# Mutating a minibinder against methylisocitrate lyase

The target is methylisocitrate lyase.

Target sequence: MTASMGLPDLGVITIDEVAFFIRQIARSAALPLLVDGDTGYGEALNVMHMVRTFEDAGAGAVHLEDQILPKKCGHLNGKSLVPTVDMAAKVAAARKAARDLVIVARTDAVGVDGFDAAVERARAYVEAGADAIFPEGLTSREMFEAFAAAMPGVPLLANMTEFGKTPW

Starting minibinder: REVRRFVWLFTLPNGIHEVEATITFEDDGRVRVRARSDVDVTVAFVVIDADFNVRVYEVRSGSEIDVYAPDVRFHSAWFRVN

This is the structural model for those sequences.
């Protein structure tokens, strides 16, 4: 299953608005989509509703992240993470609601609490039911390799676009 | 002219792999999408215009496409391993 990185969001703020775009993309292409589930739109019940809605709309995978503030608010207050146990509960809720939807857990802990803390969180998310881990904040291929070595047998995905160096 | 480059790292059972999508927006409305990877993948370039019309262009790794898409308001790139 695959992942994507887009440029700025369309200003989508609700589960139903995201589902509309999932349906439009799925209608235009028969692709399994990895959809950005943000923080899950609330607590466990909101996560379950999102998972059911996105899967029904045609998504193949969803990722959830452990940041407290919506990523659309930027970094003005610095990043904060929910406690590991709270994120694990969201992952478990997503697992329970999903039939075939692939659950990807995104952690932003590398930039907040460091590499070792991110690995510890990732292990907890896999135990809670995540199918794959998306470690944000890796600064090199070597860091990705190190993360992979620390997470044997766990599918990983990272967006390295910021470090690709695109002149124009 | 504007260039966007998307790079993903990911794991498969046989190791760590990379996919890159390079999207070039020309001033005349043409858009070029190039896909590169060490494995056989397809990049899906998705465009949405101001009226919320969605178009998807697929580019297999090692290939490039050139399309006319002058009114892109939002774009995204996905990939799948073939």
């Amino acid at each position: 299953m695959t992942a994507s990185m887009g440029l700025p969001d369309l200003g989508v703020i609700t589960i139903d608005e995201v589902a509309f775009f999932i349906r439009q993309i799925a209608r235009s292409a028969a692709l399994p989509l990895l959809v950005d589930g943000d923080t899950g739109y609330g607590e466990a019940l909101n996560v379950m509703h999102m998972v059911r809605t996105f899967e029904d709309a045609g998504a193949g995978a969803v990722h959830l992240e452990d940041q407290i503030l919506p990523k659309k608010c930027g970094h003005l207050n610095g990043k904060s993470l929910v406690p590991t146990v709270d994120m694990a509960a969201k992952v478990a809720a997503a697992r329970k609601a999903a039939r075939d939807l692939v659950i990807v857990a995104r952690t932003d802990a590398v930039g907040v609490d460091g590499f070792d803390a991110a690995v510890e969180r990732a292990r907890a998310y896999v135990e809670a039911g995540a199918d794959a881990i998306f470690p944000e904040g890796l600064t090199s291929r070597e860091m990705f390799e190190a993360f992979a070595a620390a997470m044997p047998g766990v599918p990983l995905l990272a967006n390295m676009t910021e470090f690709g160096k695109t002149p124009w | 002219r504007e260039v966007r480059r998307f790079v993903w790292l990911f794991t498969l059972p046989n190791g760590i792999h990379e996919v890159e999508a390079t999207i070039t927006f020309e001033d005349d409305g043409r858009v070029r999408v190039r896909a590169r990877s060490d494995v056989d993948v397809t990049v899906a370039f998705v465009v949405i215009d101001a009226d919320f019309n969605v178009r998807v262009y697929e580019v297999r790794s090692g290939s490039e496409i050139d399309v006319y898409a002058p009114d892109v308001r939002f774009h995204s790139a996905w990939f799948r391993v073939n």

All structures and binding outcomes here are computed predictions, and none has been measured in an experiment.

## V46D and A77L

With V46D and A77L, predicted binding is essentially unchanged. Binder Val46 rests against the target's helical Ile25, which aspartate only grazes. Binder position 77 stays peripheral, brushing target Met1 and Thr2 instead of Ser4 and Met5. The starting design remains the template, the best design so far, on which each mutant is built and against which it is judged.

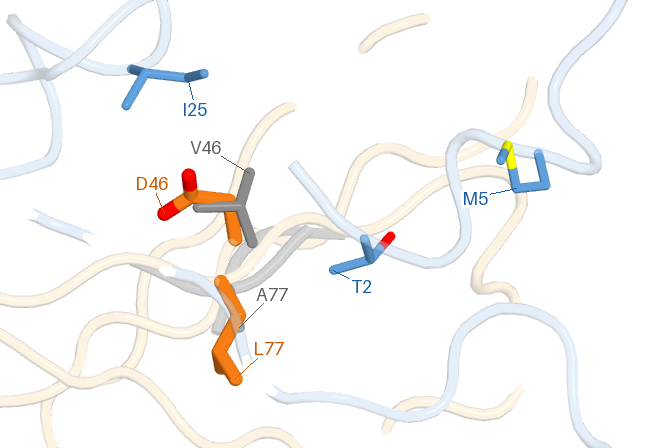
V46D and A77L near target Thr2, Met5 and Ile25, with old side chains in gray, new ones in orange and target residues in blue. Dashes in these pictures mark polar contacts in a single prediction; the discussion ignores those that don't recur across predictions.

## R4K and E18D

Pairing R4K with E18D also leaves predicted binding about the same. Binder residue 4 has no lasting target contact in either form. The shorter Asp18 gives up Glu18's salt bridge to target Arg141, suggesting that this charge pair is dispensable here.

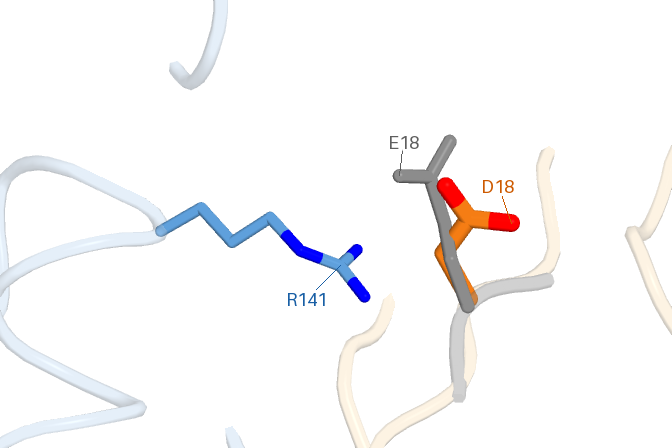
E18D beside target Arg141.

## R4I and F79G

The R4I and F79G mutant shows little change in predicted binding. Binder position 4 stays unengaged, while Gly79 loses Phe79's contacts with target Thr2, Ala3 and Leu157. New interactions may compensate: binder Thr42 meets target Leu31, and binder Glu58 and Trp78 hydrogen-bond to the backbone of that same loop.

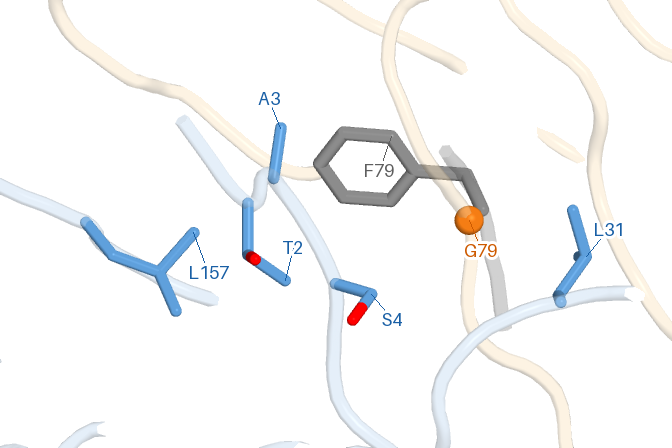
F79G with target Thr2, Ala3, Ser4, Leu31 and Leu157.

## E18R and F79D

Together, E18R and F79D are computed to be strongly unfavorable. The mutant cannot be placed reliably on the target, so its contacts are unknown. Binder Arg18 might repel target Arg141, and binder Asp79 would bring charge toward the target's hydrophobic Leu157, but the two effects cannot be separated.

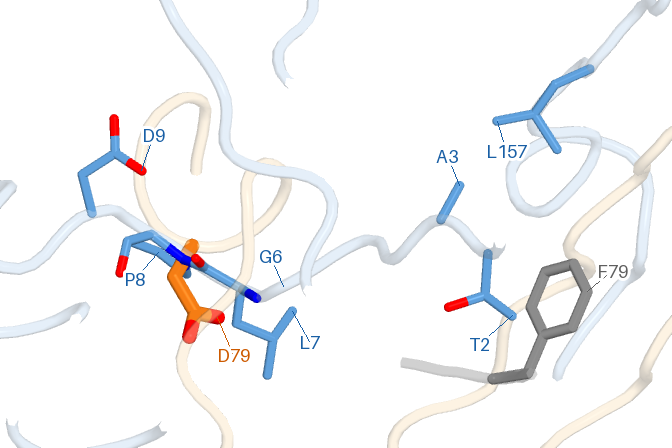
F79D, overlaid on the template's pose, with target Thr2, Ala3, Gly6 through Asp9, and Leu157.

## F79H

Predicted binding is practically unchanged by F79H alone. The histidine only skims target Met1, Thr2 and Leu31, and binder Trp8 and Phe10 lose their packing against target Leu157. The contacts do not explain why this costs so little.

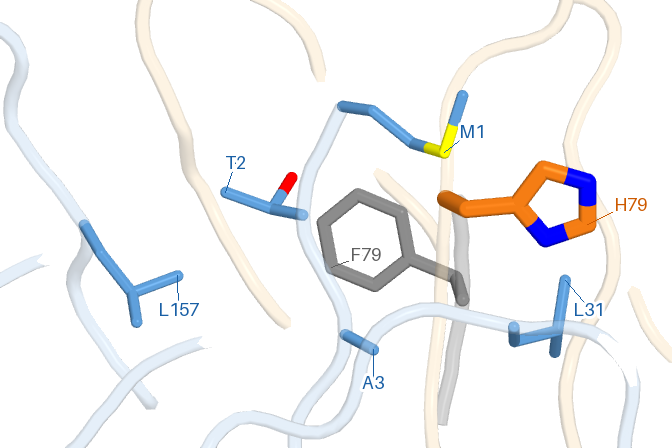
F79H among target Met1, Thr2, Ala3, Leu31 and Leu157.

## W8Y and T11I

Combining W8Y and T11I reduces predicted binding, and no dependable model of the complex emerges. In the template, binder Trp8 lies against target Ser4, Leu157 and Asn159, while binder Thr11 uses its hydroxyl to bond to the backbone of target Leu156. Tyrosine offers less surface and isoleucine has no hydroxyl, so either mutation could be responsible.

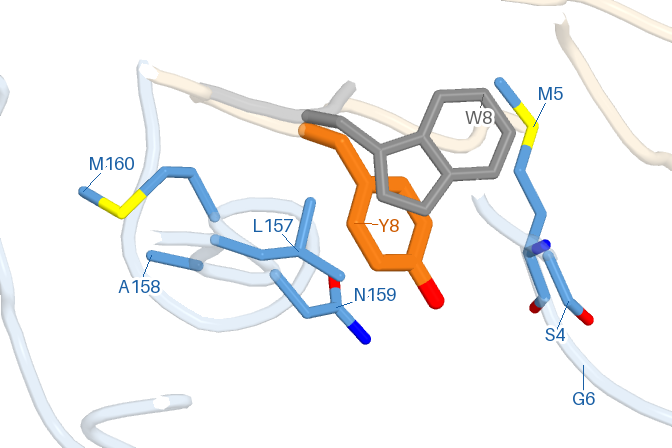
W8Y with target Ser4 through Gly6 and Leu157 through Met160.

## V7M and F52D

Predicted binding is improved by V7M with F52D, and this mutant becomes the template. Binder Met7 keeps valine's backbone pairing and packing with target Met160, and now packs against target Thr161 instead of hydrogen-bonding to it. Binder Asp52 abandons Phe52's contact with target Phe21. Elsewhere, binder Trp78 gains a hydrogen bond to the backbone of target Pro32. Methionine's longer reach may help, although both mutations arrive together.

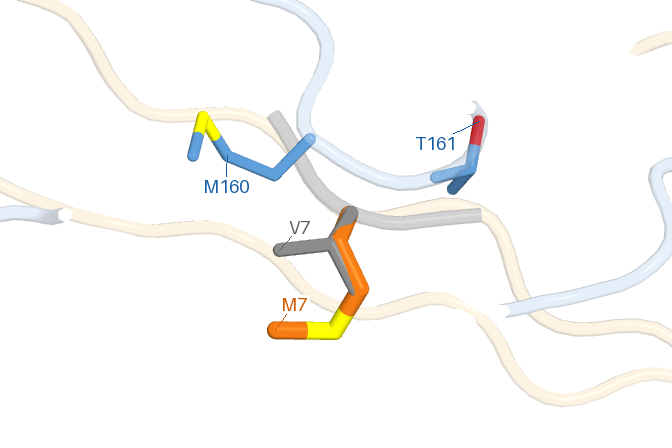
V7M next to target Met160 and Thr161.

## F79M

On the new template, F79M is computed to be unfavorable. Here binder Phe79 sits against target Met1 and Leu157 and pairs with the backbone of target Thr2, whereas methionine makes only glancing contact with Thr2 and Ala3. Since glycine and histidine are tolerated in the starting design, the ring's value may depend on the surrounding interface.

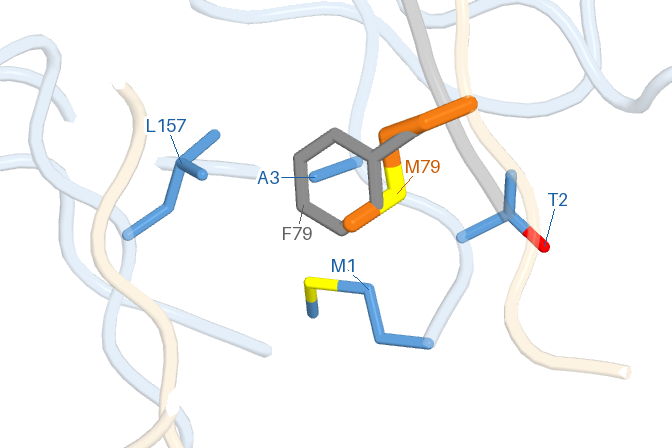
F79M with target Met1, Thr2, Ala3 and Leu157.

## E58H and R80A

E58H plus R80A improves predicted binding, and both join the template. Binder Glu58 touches only target Leu31, but histidine spreads across Ala29, Ala30 and Leu31 and hydrogen-bonds to the Ala30 backbone. Binder Ala80 still meets target Leu31, though it lacks arginine's backbone bond to target Met1. Removing charged side chains plausibly suits this nonpolar loop, but neither mutation is tested alone.

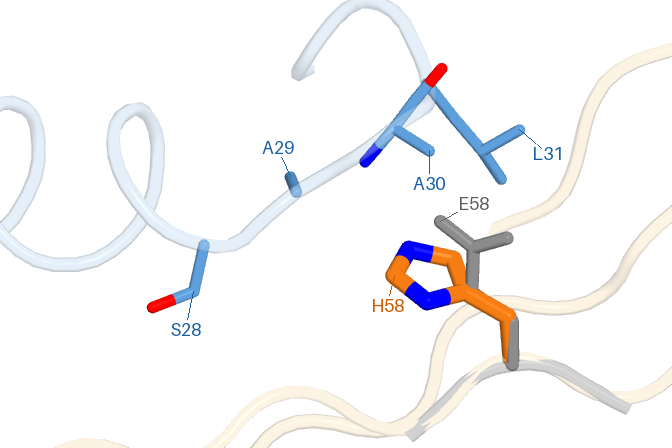
E58H alongside target Ser28, Ala29, Ala30 and Leu31.

## R1K and L9E

With R1K and L9E, predicted binding is reduced. Binder residue 1 makes no stable contact before or after. Binder Leu9 nestles among target Arg141, Phe144 and Met160; glutamate gains a salt bridge to Arg141 but loses Met160. The likely lesson is that a charge pair does not repay lost hydrophobic packing at this site.

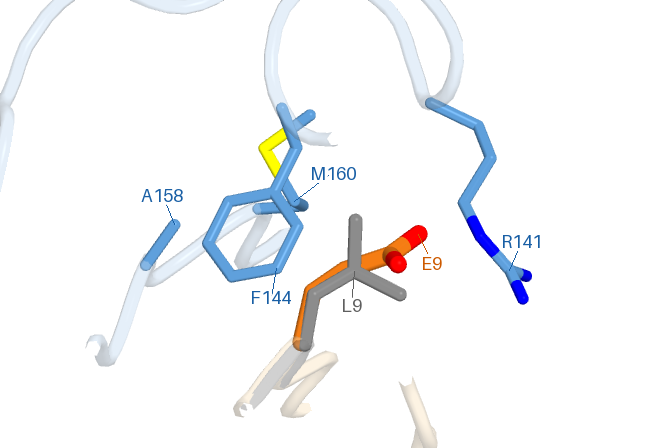
L9E among target Arg141, Phe144, Ala158 and Met160.

## R5E

The charge reversal R5E leaves predicted binding roughly unchanged and is not kept. Binder Arg5's salt bridge with target Glu162 gives way to a hydrogen bond from the binder backbone to target Thr161. The exchange may be even, or the bridge may contribute little.

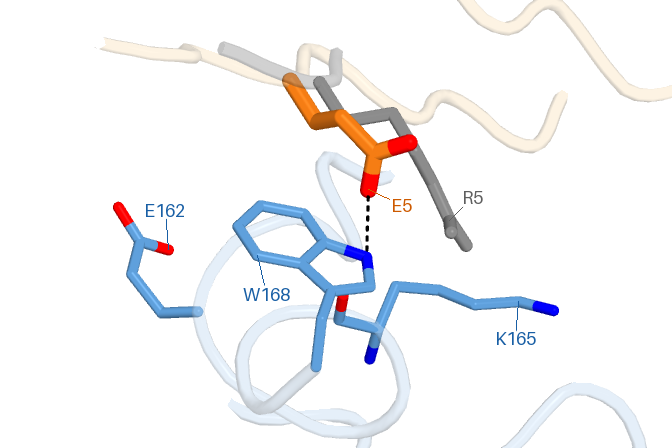
R5E near target Glu162, Lys165 and Trp168.

## T42L and A44S

Predicted binding is sharply reduced in the T42L and A44S mutant. Binder Thr42 and Ala44 both lie against target Leu31. Leucine maintains that contact, but the more polar serine nearly loses it. A hydroxyl may be a poor neighbor for Leu31, though this small change does not fully explain so large a drop.

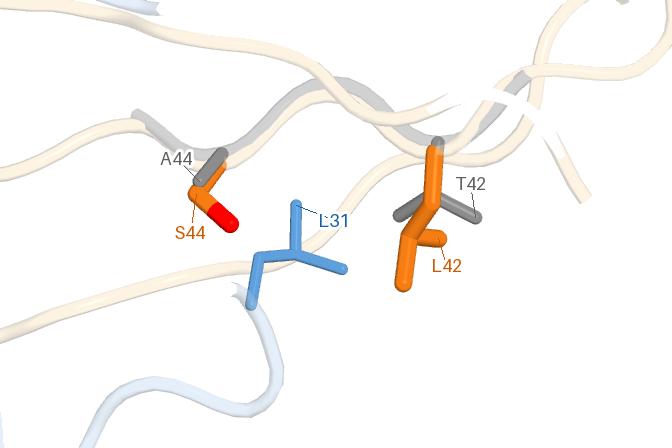
T42L and A44S around target Leu31.

## R5Y and A44S

R5Y combined with A44S is computed to be unfavorable. Binder Tyr5 loses the salt bridge to target Glu162, binder Ser44 again hardly reaches target Leu31, and binder Trp78 loses contact with target Ala29 and Leu31. Because R5E sheds the same bridge without evident cost, suspicion falls on A44S, although it is never isolated.

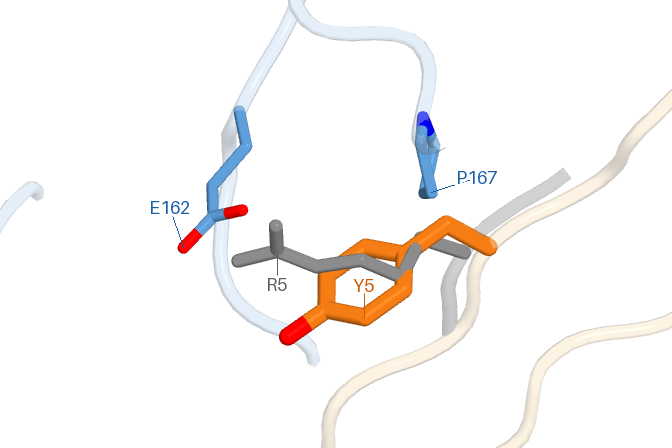
R5Y near target Glu162 and Pro167.

## M7V and V43A

Introducing M7V with V43A greatly reduces predicted binding. Binder Val7 makes the same contacts with target Met160 and Thr161 as methionine does in this template, while binder Ala43 loses a faint touch on target Leu31. Other losses appear nearby: binder Thr42 leaves target Leu31, binder Val54 leaves target Ile25, and binder His58 moves its hydrogen bond from target Ala30 to Ala29. The sheet may sit differently, through either mutation or both.

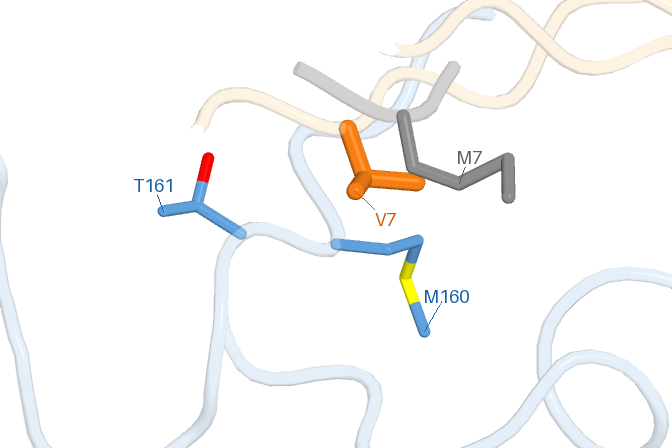
M7V beside target Met160 and Thr161.

## V81P

V81P is computed to be favorable and is carried into the template. Binder Val81 has no persistent target contact, and proline merely brushes target Met1. The gains lie earlier in the strand, where binder Arg73 meets target Leu10 and binder Phe74 meets target Met5. Proline restricts the backbone, so it may help position this strand along the target's N-terminal segment.

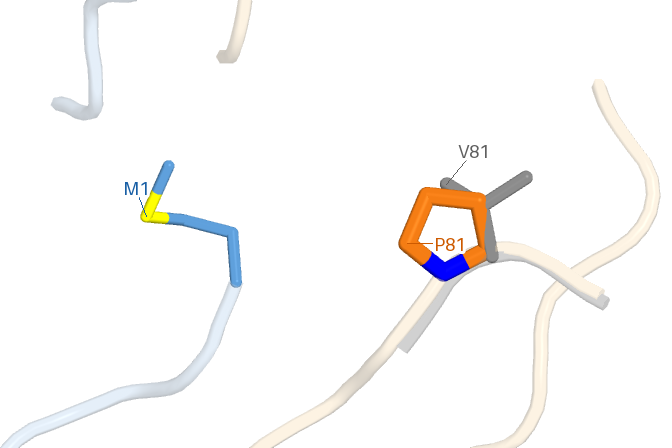
V81P near target Met1.

## V56Y

Predicted binding is heavily reduced by V56Y. Tyrosine contacts target Ser28 and Ala29 just as valine does, but binder Val54, Arg73 and Phe79 lose interactions with target Ile25, Leu10 and Met1, respectively. The bulky ring probably wedges apart surfaces that fit closely around valine.

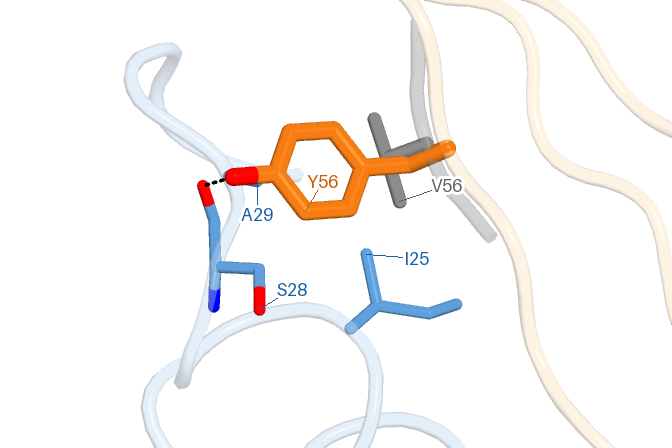
V56Y with target Ile25, Ser28 and Ala29.

## The final design: V7M, F52D, E58H, R80A and V81P

The best design overall carries V7M, F52D, E58H, R80A and V81P, and its predicted binding is greatly improved over the start, with a confidently modelled interface.

Final sequence: REVRRFMWLFTLPNGIHEVEATITFEDDGRVRVRARSDVDVTVAFVVIDADDNVRVYHVRSGSEIDVYAPDVRFHSAWFAPN

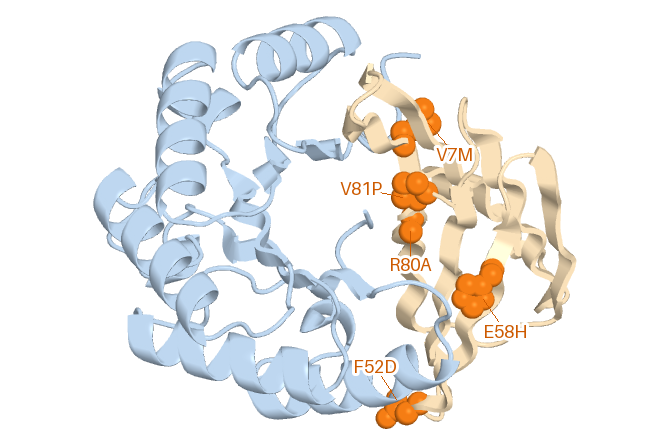
The final complex, with the target in pale blue, the binder in pale orange and the side chains that differ from the start as orange spheres.

## What this target wants from a binder

The predictions favor a binder strand that pairs with the target backbone, through binder Met7, Leu9 and Thr11 opposite target Met160, Ala158 and Leu156. Hydrophobic side chains appear to suit binder positions 7 and 9. Binder Trp8 supplies a broad ring and Thr11 a hydrogen-bonding hydroxyl, and replacing them together is computed to be unfavorable.

Against the target stretch from Ile25 to Leu31, the models prefer a close, largely uncharged fit: alanine at binder positions 44 and 80, compact valine at 56, and histidine at 58 reaching the loop backbone. Binder Trp78 spans this region and the target's N-terminal segment, where binder Phe74 and Phe79 add aromatic packing and Pro81 may steady the strand.

The predictions argue against bulk at binder position 56 and, less certainly because the mutations come in pairs, against charge at 9, a polar group at 44, or Arg18 combined with Asp79. Salt bridges from binder positions 5 and 18 appear optional, so the predictions favor attending first to backbone pairing and snug nonpolar packing.